Mutating a minibinder against a probable chorismate pyruvate-lyase

A phenylalanine on a surface helix marks the site on the target, a probable chorismate pyruvate-lyase from Alcaligenaceae. Around it lie several prolines, an aspartate, and a glutamine and a leucine from near the end of the chain. The binder has 64 residues and meets this patch with two helices. Every structure and outcome described here comes from computation, and none has been checked by experiment.

Target sequence: MKFCPPAENSWTSQLPSDLAPLPAFWLDKPGALTASLRNLGQLTLAVQAERATTLHEEESWMLDQPQAWVREIVMSLDEQPMVCARSFCTVAASDDQWGSIKNLGTKPLADILYNDPEVSRSNFCYRLNTETDSALAPLAQHTFHTQALQPLYARCSRFMRQNQALIVIECFHPEFWTRYPNSQLLA

Starting binder sequence: NKKKKKQDKYEELEWLERQEKRLDNLLKFAKFDKDLTDAERKYYLKYYKKLKKVLKKLKKELSQ

Predicted structure:
């Protein structure tokens, strides 16, 4: 029922109490990031991947099967990649309750998630990783096209529709915090 | 749509309250952090207090 990582996992259910205000503001912010990001500049979305694939080991607690339909996007502010998102559900769910993720194109997944009254969302879980060998590093390297990927601050949540789960992971480019240091005043 | 907008408003209020609580903790940490120089401490205390004023204003606007 509760969306919660296993003990001693790199994902955690709480943000550290001493996390700086800027990352805490964004990682804990309810709702879709796209609306808030648009206040910072011209937001564009690009699809990086849409395929069935095997989940990373560090994602195995999020879904009860290792084979998933995965969608990856990058969100850019003024043509600079700033947030990437990785969403997935089981292959079976991608052919049923979550079939709509296959036909989104560049439309924000948030429009489906936050406008459907049959969809419920879990609490957020967080990954505040400064290591380069995490599950987030391949996603960040693939979507951000950069070698310098620390810190990687991410959140995830589980959306349920008719008992079928869709997982959404959102990861901030490390330079988001230095490029937009006052963004909580504008969001 | 109206029920969803009211729910979004409550979630946003709760989020603002969590940010205020975090700033209270950060003010406490900055006040007693031995590794900060006096200039750094003054900067963080001023910055966190400014952010608290912004959050209070946002909460007031959300409640109207």
């Amino acid at each position: 029922m509760k969306f919660c990582p296993p003990a001693e996992n790199s994902w955690t259910s709480q943000l550290p109490s001493d996390l700086a205000p800027l990352p805490a503001f964004w990682l804990d912010k309810p709702g879709a990031l796209t609306a808030s990001l648009r206040n910072l500049g011209q937001l564009t979305l690009a699809v990086q991947a849409e395929r069935a694939t095997t989940l990373h080991e560090e994602e195995s607690w999020m879904l009860d099967q290792p084979q998933a339909w995965v969608r990856e996007i990058v969100m850019s502010l003024d043509e600079q990649p700033m947030v990437c998102a990785r969403s997935f559900c089981t292959v079976a769910a991608s052919d049923d309750q979550w079939g709509s993720i296959k036909n989104l194109g560049t439309k924000p997944l948030a429009d489906i998630l936050y406008n459907d009254p049959e969809v419920s969302r879990s609490n957020f879980c967080y990954r505040l990783n400064t290591e380069t060998d995490s599950a987030l590093a391949p996603l960040a390297q693939h979507t951000f096209h950069t070698q310098a990927l620390q810190p990687l601050y991410a959140r995830c949540s589980r959306f349920m529709r008719q008992n079928q789960a869709l997982i959404v992971i959102e990861c901030f480019h490390p330079e988001f915090w230095t490029r937009y240091p006052n963004s909580q005043l504008l969001a | 749509n109206k029920k969803k907008k009211k729910q979004d408003k409550y979630e946003e209020l709760e989020w603002l309250e969590r940010q205020e609580k975090r700033l209270d903790n950060l003010l406490k940490f900055a006040k007693f952090d031995k590794d900060l120089t006096d200039a750094e401490r003054k900067y963080y205390l001023k910055y966190y207090k400014k952010l608290k004023k912004v959050l209070k204003k946002l909460k007031k606007e959300l409640s109207q």

In the starting model, Trp15 on the binder's first helix lies against target Phe25, Asp28, Lys29 and Pro30, and hydrogen bonds to the Phe25 backbone. The second helix covers target Pro21, Gln184 and Leu185. Each candidate is made from the running best and compared with it, beginning with this design.

Candidate 1. Y47S leaves predicted binding about the same. Tyr47, on the binder's second helix, hydrogen bonds to target Gln184, whereas the much shorter serine makes no lasting contact. Elsewhere, binder Gln19 comes to rest against target Phe25. The hydrogen bond appears dispensable here, or else its loss is offset by the new packing. The mutation is not kept.

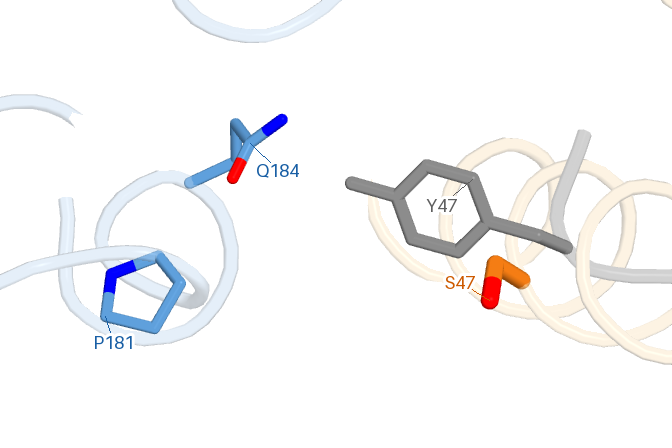
Y47S near target Pro181 and Gln184, with the old side chain in gray, the new one in orange and target residues in blue. Dashes in these pictures mark polar contacts in a single prediction; the text goes by what most predictions agree on, which may be fewer bonds.

Candidate 2. With E12A and R18H, both on the first helix, the design is a far poorer predicted binder. In the running best, binder Glu12 only grazes target Pro30, while binder Arg18 forms a salt bridge with target Asp28. The mutant cannot be placed reliably on the target, so its contacts are unknown. Histidine is shorter than arginine and mostly uncharged at neutral pH, which makes a broken salt bridge the likelier cause, though this pair cannot separate the two mutations. Both are dropped.

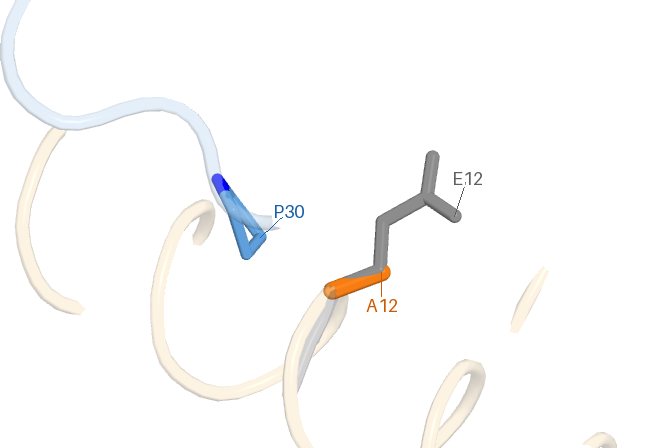
E12A beside target Pro30, with the variant overlaid on the earlier design's pose.

Candidate 3. K4Y together with F29H is predicted to bind about as well as the running best. Binder Lys4, early in the first helix, lies against target Tyr114 and hydrogen bonds to its backbone. Tyrosine makes the same kinds of contact with target Pro117 instead, plausibly an even trade. At the far end of that helix, binder position 29 has no persistent partner as either phenylalanine or histidine. Neither mutation is carried forward.

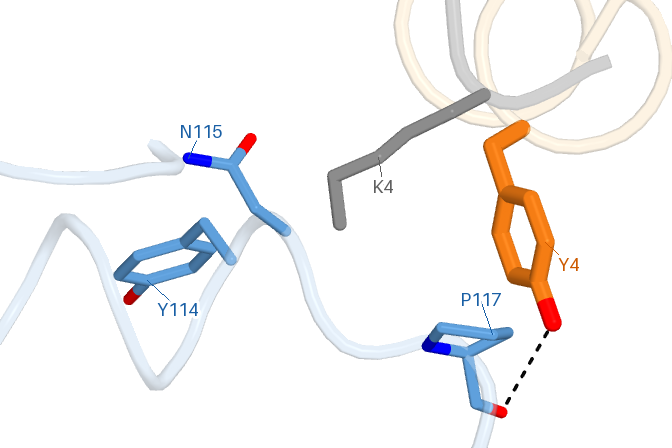
K4Y with target Tyr114, Asn115 and Pro117.

Candidate 4. L51V makes no appreciable difference to predicted binding. Leu51 on the binder's second helix spans target Pro21 and Gln184, and valine, one carbon smaller, reaches only Gln184. Meanwhile binder Lys50 gains contact with target Leu185, and binder Leu55 with target Phe25. The helix seems to redistribute its packing with little net effect, and the starting design remains the running best.

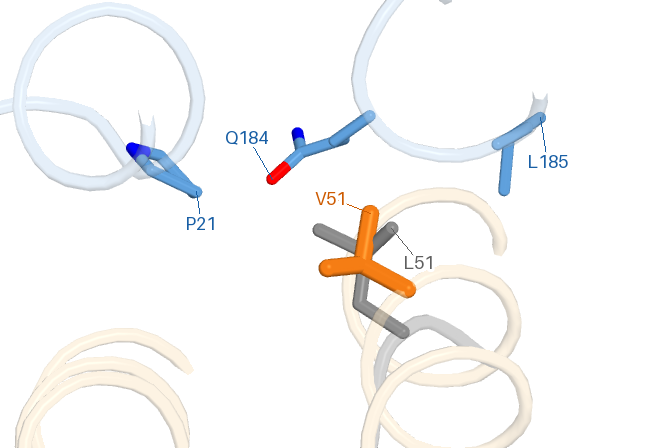
L51V among target Pro21, Gln184 and Leu185.

Candidate 5. E12N gives neither a better nor a poorer predicted binder. Binder Glu12 skims target Pro30, and asparagine brushes target Lys29 and Pro30 just as lightly. This edge position apparently has no need of a negative charge. That adds to the suspicion on R18H in candidate 2, although asparagine is not a test of alanine. Glu12 stays.

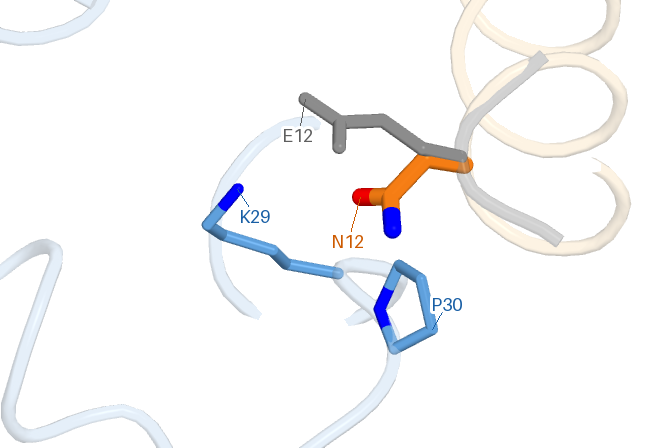
E12N next to target Lys29 and Pro30.

Candidate 6. The E11Y design is predicted to bind much worse. Glu11 on the binder's first helix rests against Pro30 in a target loop, and with tyrosine there the model finds no dependable arrangement of the complex. Aromatic rings often stack well on proline, but this one may be too bulky for the space. The lost negative charge could also matter, since target Arg121 is nearby. The mutation is discarded.

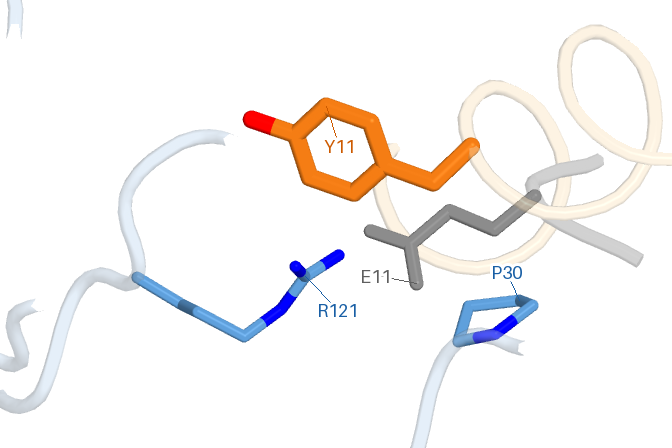
E11Y with target Pro30 and Arg121.

Candidate 7. After F29Y, predicted binding is essentially unchanged. Neither ring at binder position 29 holds a contact with the target, so the added hydroxyl has no evident partner there. Together with the histidine in candidate 3, this suggests that the position lies outside the working interface. The running best keeps Phe29.

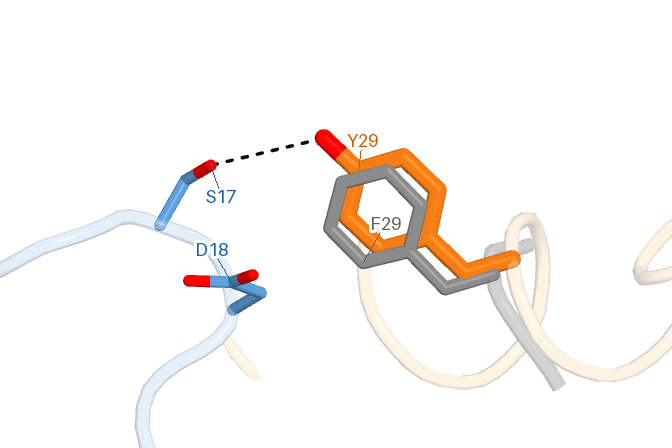
F29Y with target Ser17 and Asp18.

Candidate 8. R18Q and L26T, both on the first helix, produce a much poorer predicted binder. Glutamine at binder position 18 loses the salt bridge to target Asp28 and finds no replacement, while Thr26 still touches target Pro21 as leucine did. Binder Gln19 gives up its own hydrogen bond to Asp28 and settles against target Phe25, and binder Leu23 leaves Pro21. Binder Lys4 moves its hydrogen bond from the backbone of target Tyr114 to that of Val119, and binder Tyr47 gains one to the backbone of target Pro181. Losing the charge pair is a plausible cause, but the smaller, more polar threonine may contribute. Neither mutation is kept.

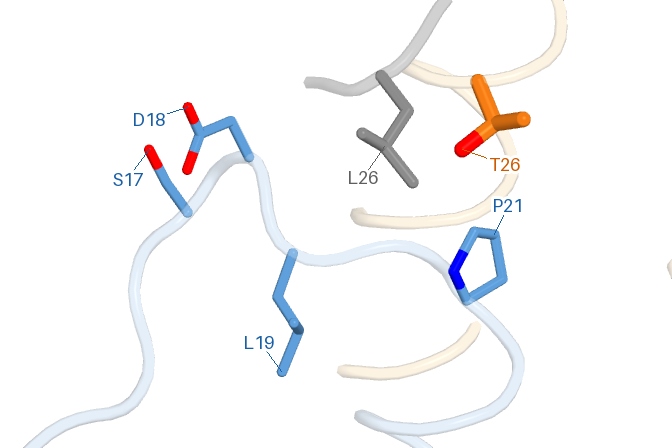
L26T with target Ser17, Asp18, Leu19 and Pro21.

Candidate 9. Y47F is predicted to bind worse than the running best. Removing the hydroxyl from binder Tyr47 removes its hydrogen bond to target Gln184, and the remaining ring hardly reaches that residue. Yet serine loses the same bond in candidate 1 at no evident cost, so the contacts at this position do not explain the difference. Tyr47 is retained.

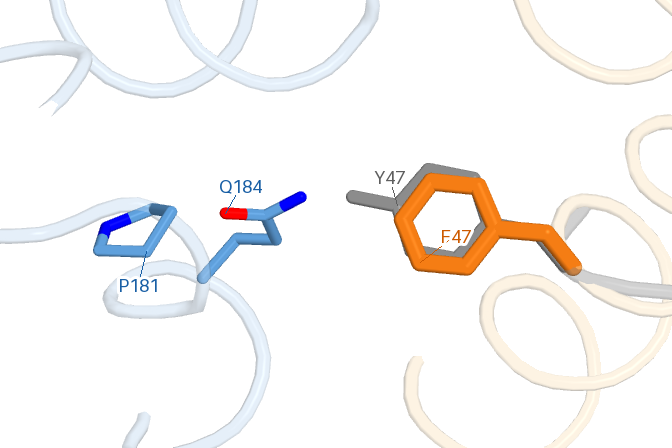
Y47F beside target Pro181 and Gln184.

Candidate 10. Combining Y48W and L51R on the second helix yields a far poorer predicted binder. Beforehand, binder Tyr48 and Leu51 both lie against target Pro21, and Leu51 also meets target Gln184. Afterward, the binder's placement is too uncertain to read contacts from. Both replacements are larger, and arginine brings a charge next to a nonpolar proline ring, so crowding or burial of that charge could be responsible. Neither mutation can be singled out, and both are dropped.

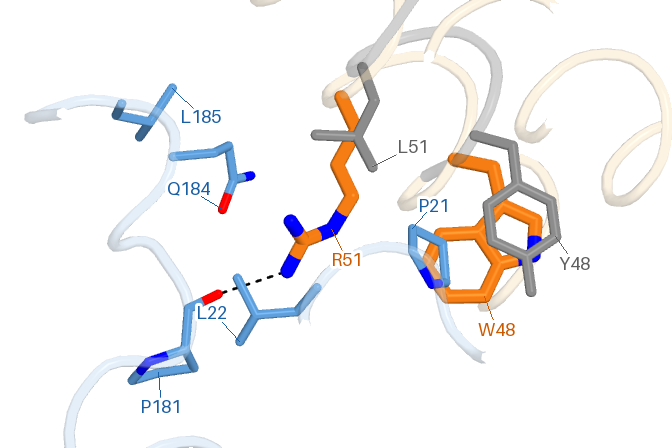
L51R and Y48W with target Pro21, Leu22, Pro181, Gln184 and Leu185.

Candidate 11. R22V makes the design a better predicted binder. Arg22 on the binder's first helix hydrogen bonds to the backbone of target Pro16 and lies against Ala24, whereas valine has no stable contact of its own. Elsewhere, binder Asn1 gains packing with target Pro117, and binder Lys4 switches its backbone partner from target Tyr114 to Val119. Binder Gln19 trades its hydrogen bond with target Asp28 for contact with Phe25, and binder Leu23 leaves target Pro21. Removing a long, flexible, charged side chain may let the helix seat more comfortably. However, most of these shifts also occur in candidate 8, so they do not account for the gain by themselves. The R22V design becomes the running best.

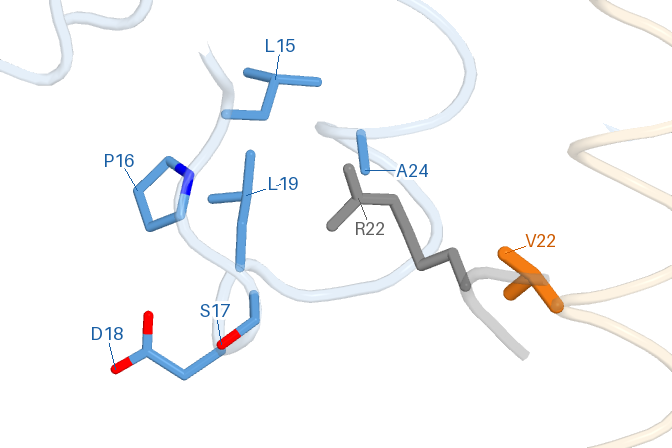
R22V with target Leu15, Pro16, Ser17, Asp18, Leu19 and Ala24.

Candidate 12. Adding R18H alone to the new running best gives a design predicted to bind far worse. Binder Arg18 pairs with target Asp28 before the mutation, and no trustworthy model of the complex emerges after it. This isolates the mutation suspected in candidate 2, now in the presence of Val22. Every candidate that replaces Arg18, with histidine or glutamine, fares badly, which suggests that Asp28 calls for both reach and positive charge. Arg18 stays.

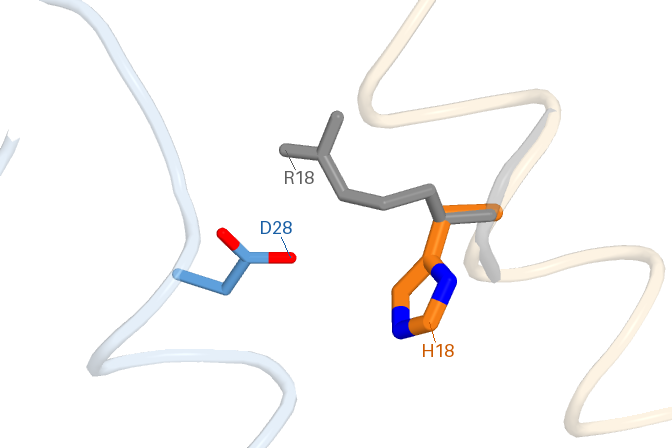
R18H opposite target Asp28, with the variant overlaid on the earlier design's pose.

Candidate 13. Q19F results in a much poorer predicted binder. In the running best, Gln19 on the binder's first helix sits against target Phe25. A second aromatic ring might seem a natural partner, but the mutant has no well-defined position on the target. The spot is also bordered by target Ala24, Asp28 and Gln184, and a flexible, polar amide probably suits that partly polar space better than a rigid ring. The mutation is not carried forward.

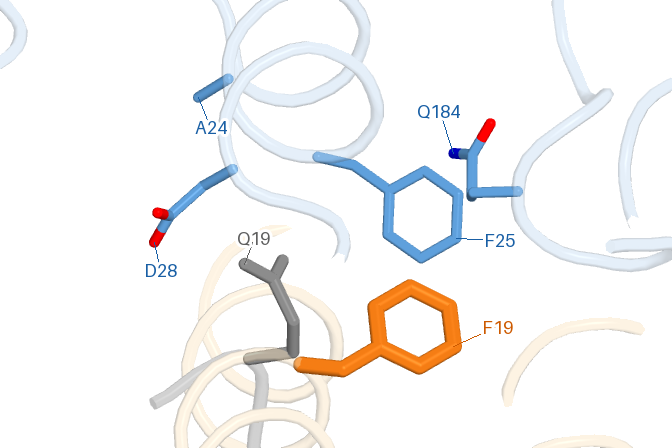
Q19F among target Ala24, Phe25, Asp28 and Gln184.

Candidate 14. L13V paired with Q19F is also predicted to bind far worse. Leu13 on the binder's first helix has no regular contact with the target, while binder Gln19 meets target Phe25, and again the mutant complex cannot be modelled with confidence. Since Q19F alone is enough for a large loss, the simplest reading is that L13V fails to rescue it. The effect of valine on its own remains unknown, and the running best is unchanged.

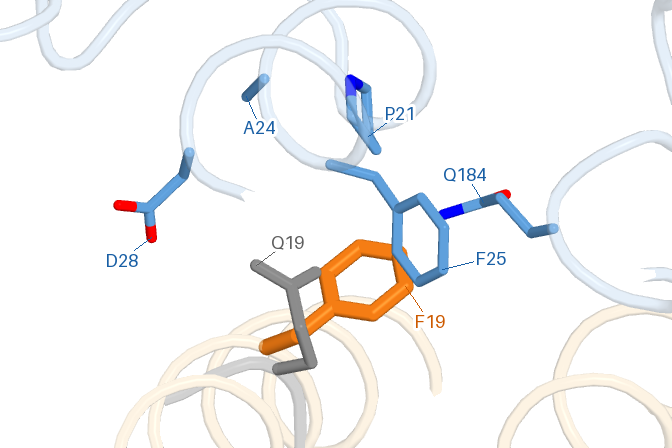
Q19F with target Pro21, Ala24, Phe25, Asp28 and Gln184, the variant overlaid on the earlier design's pose.

Candidate 15. With Y43F and L51T on the second helix, the design is predicted to bind better. Binder Tyr43 only brushes target Asn182, and phenylalanine makes no lasting contact. Binder Leu51 lies against target Gln184 and Leu185 in the running best, and threonine lets go of Leu185 but stays against Gln184 and adds a hydrogen bond to it. Binder Tyr47 loses its own hydrogen bond to Gln184, along with its packing against Asn182 and Leu185. On the binder's first helix, Gln19 gains a hydrogen bond to the backbone of target Ala24, and Val22 now meets target Pro21 and Ala24. Threonine is close in shape to the valine of candidate 4, so its hydroxyl may be the useful addition, but the backgrounds differ and neither mutation is tested alone. Both are carried forward.

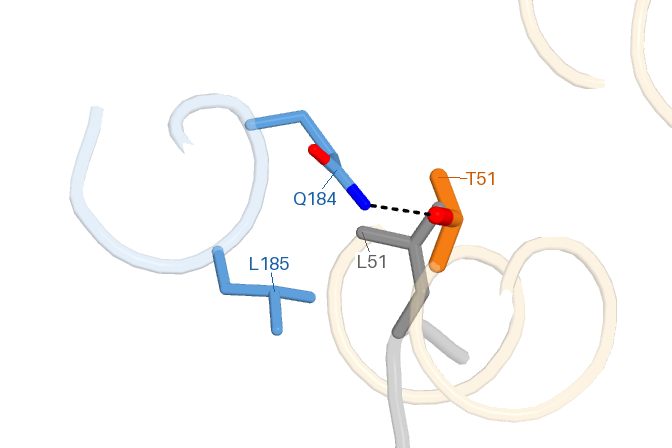
L51T beside target Gln184 and Leu185.

The best design overall is candidate 15, which carries R22V, Y43F and L51T. It is a far better predicted binder than the starting design, and its interface is modelled with confidence.

Final binder sequence: NKKKKKQDKYEELEWLERQEKVLDNLLKFAKFDKDLTDAERKFYLKYYKKTKKVLKKLKKELSQ

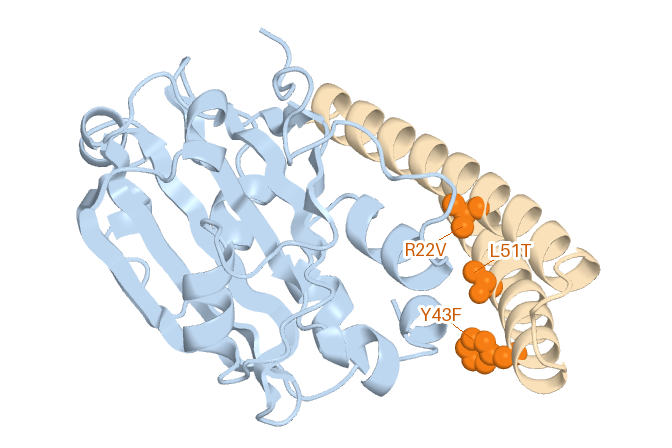
The whole final complex, with the target in pale blue, the binder in pale orange and the side chains changed by R22V, Y43F and L51T as orange spheres.

Against this target, the predictions favor a first helix that brings a long, positive side chain, Arg18, to target Asp28. They also favor keeping binder Glu11, which forms a salt bridge with target Arg121 in the final model, and a slim, polar Gln19 against target Phe25 and the Ala24 backbone. Binder Trp15 covers target Phe25, Asp28, Lys29 and Pro30 in both the starting and final models, although no mutation tests its importance. Target Pro21 is met by binder Val22, Leu26 and Tyr47, and at position 22 the small, nonpolar valine is preferred to arginine.

On the second helix, the favored arrangement has a compact, hydrogen-bonding Thr51 at target Gln184, introduced together with binder Phe43, while binder Lys50 and Val54 lie against target Leu185. Binder positions 4 and 29 tolerate the changes tried, and position 12 accepts asparagine. The predictions argue against histidine or other loss of charge at binder position 18, aromatic rings at 11 or 19, phenylalanine at 47, and the bulky pairing of tryptophan at 48 with arginine at 51.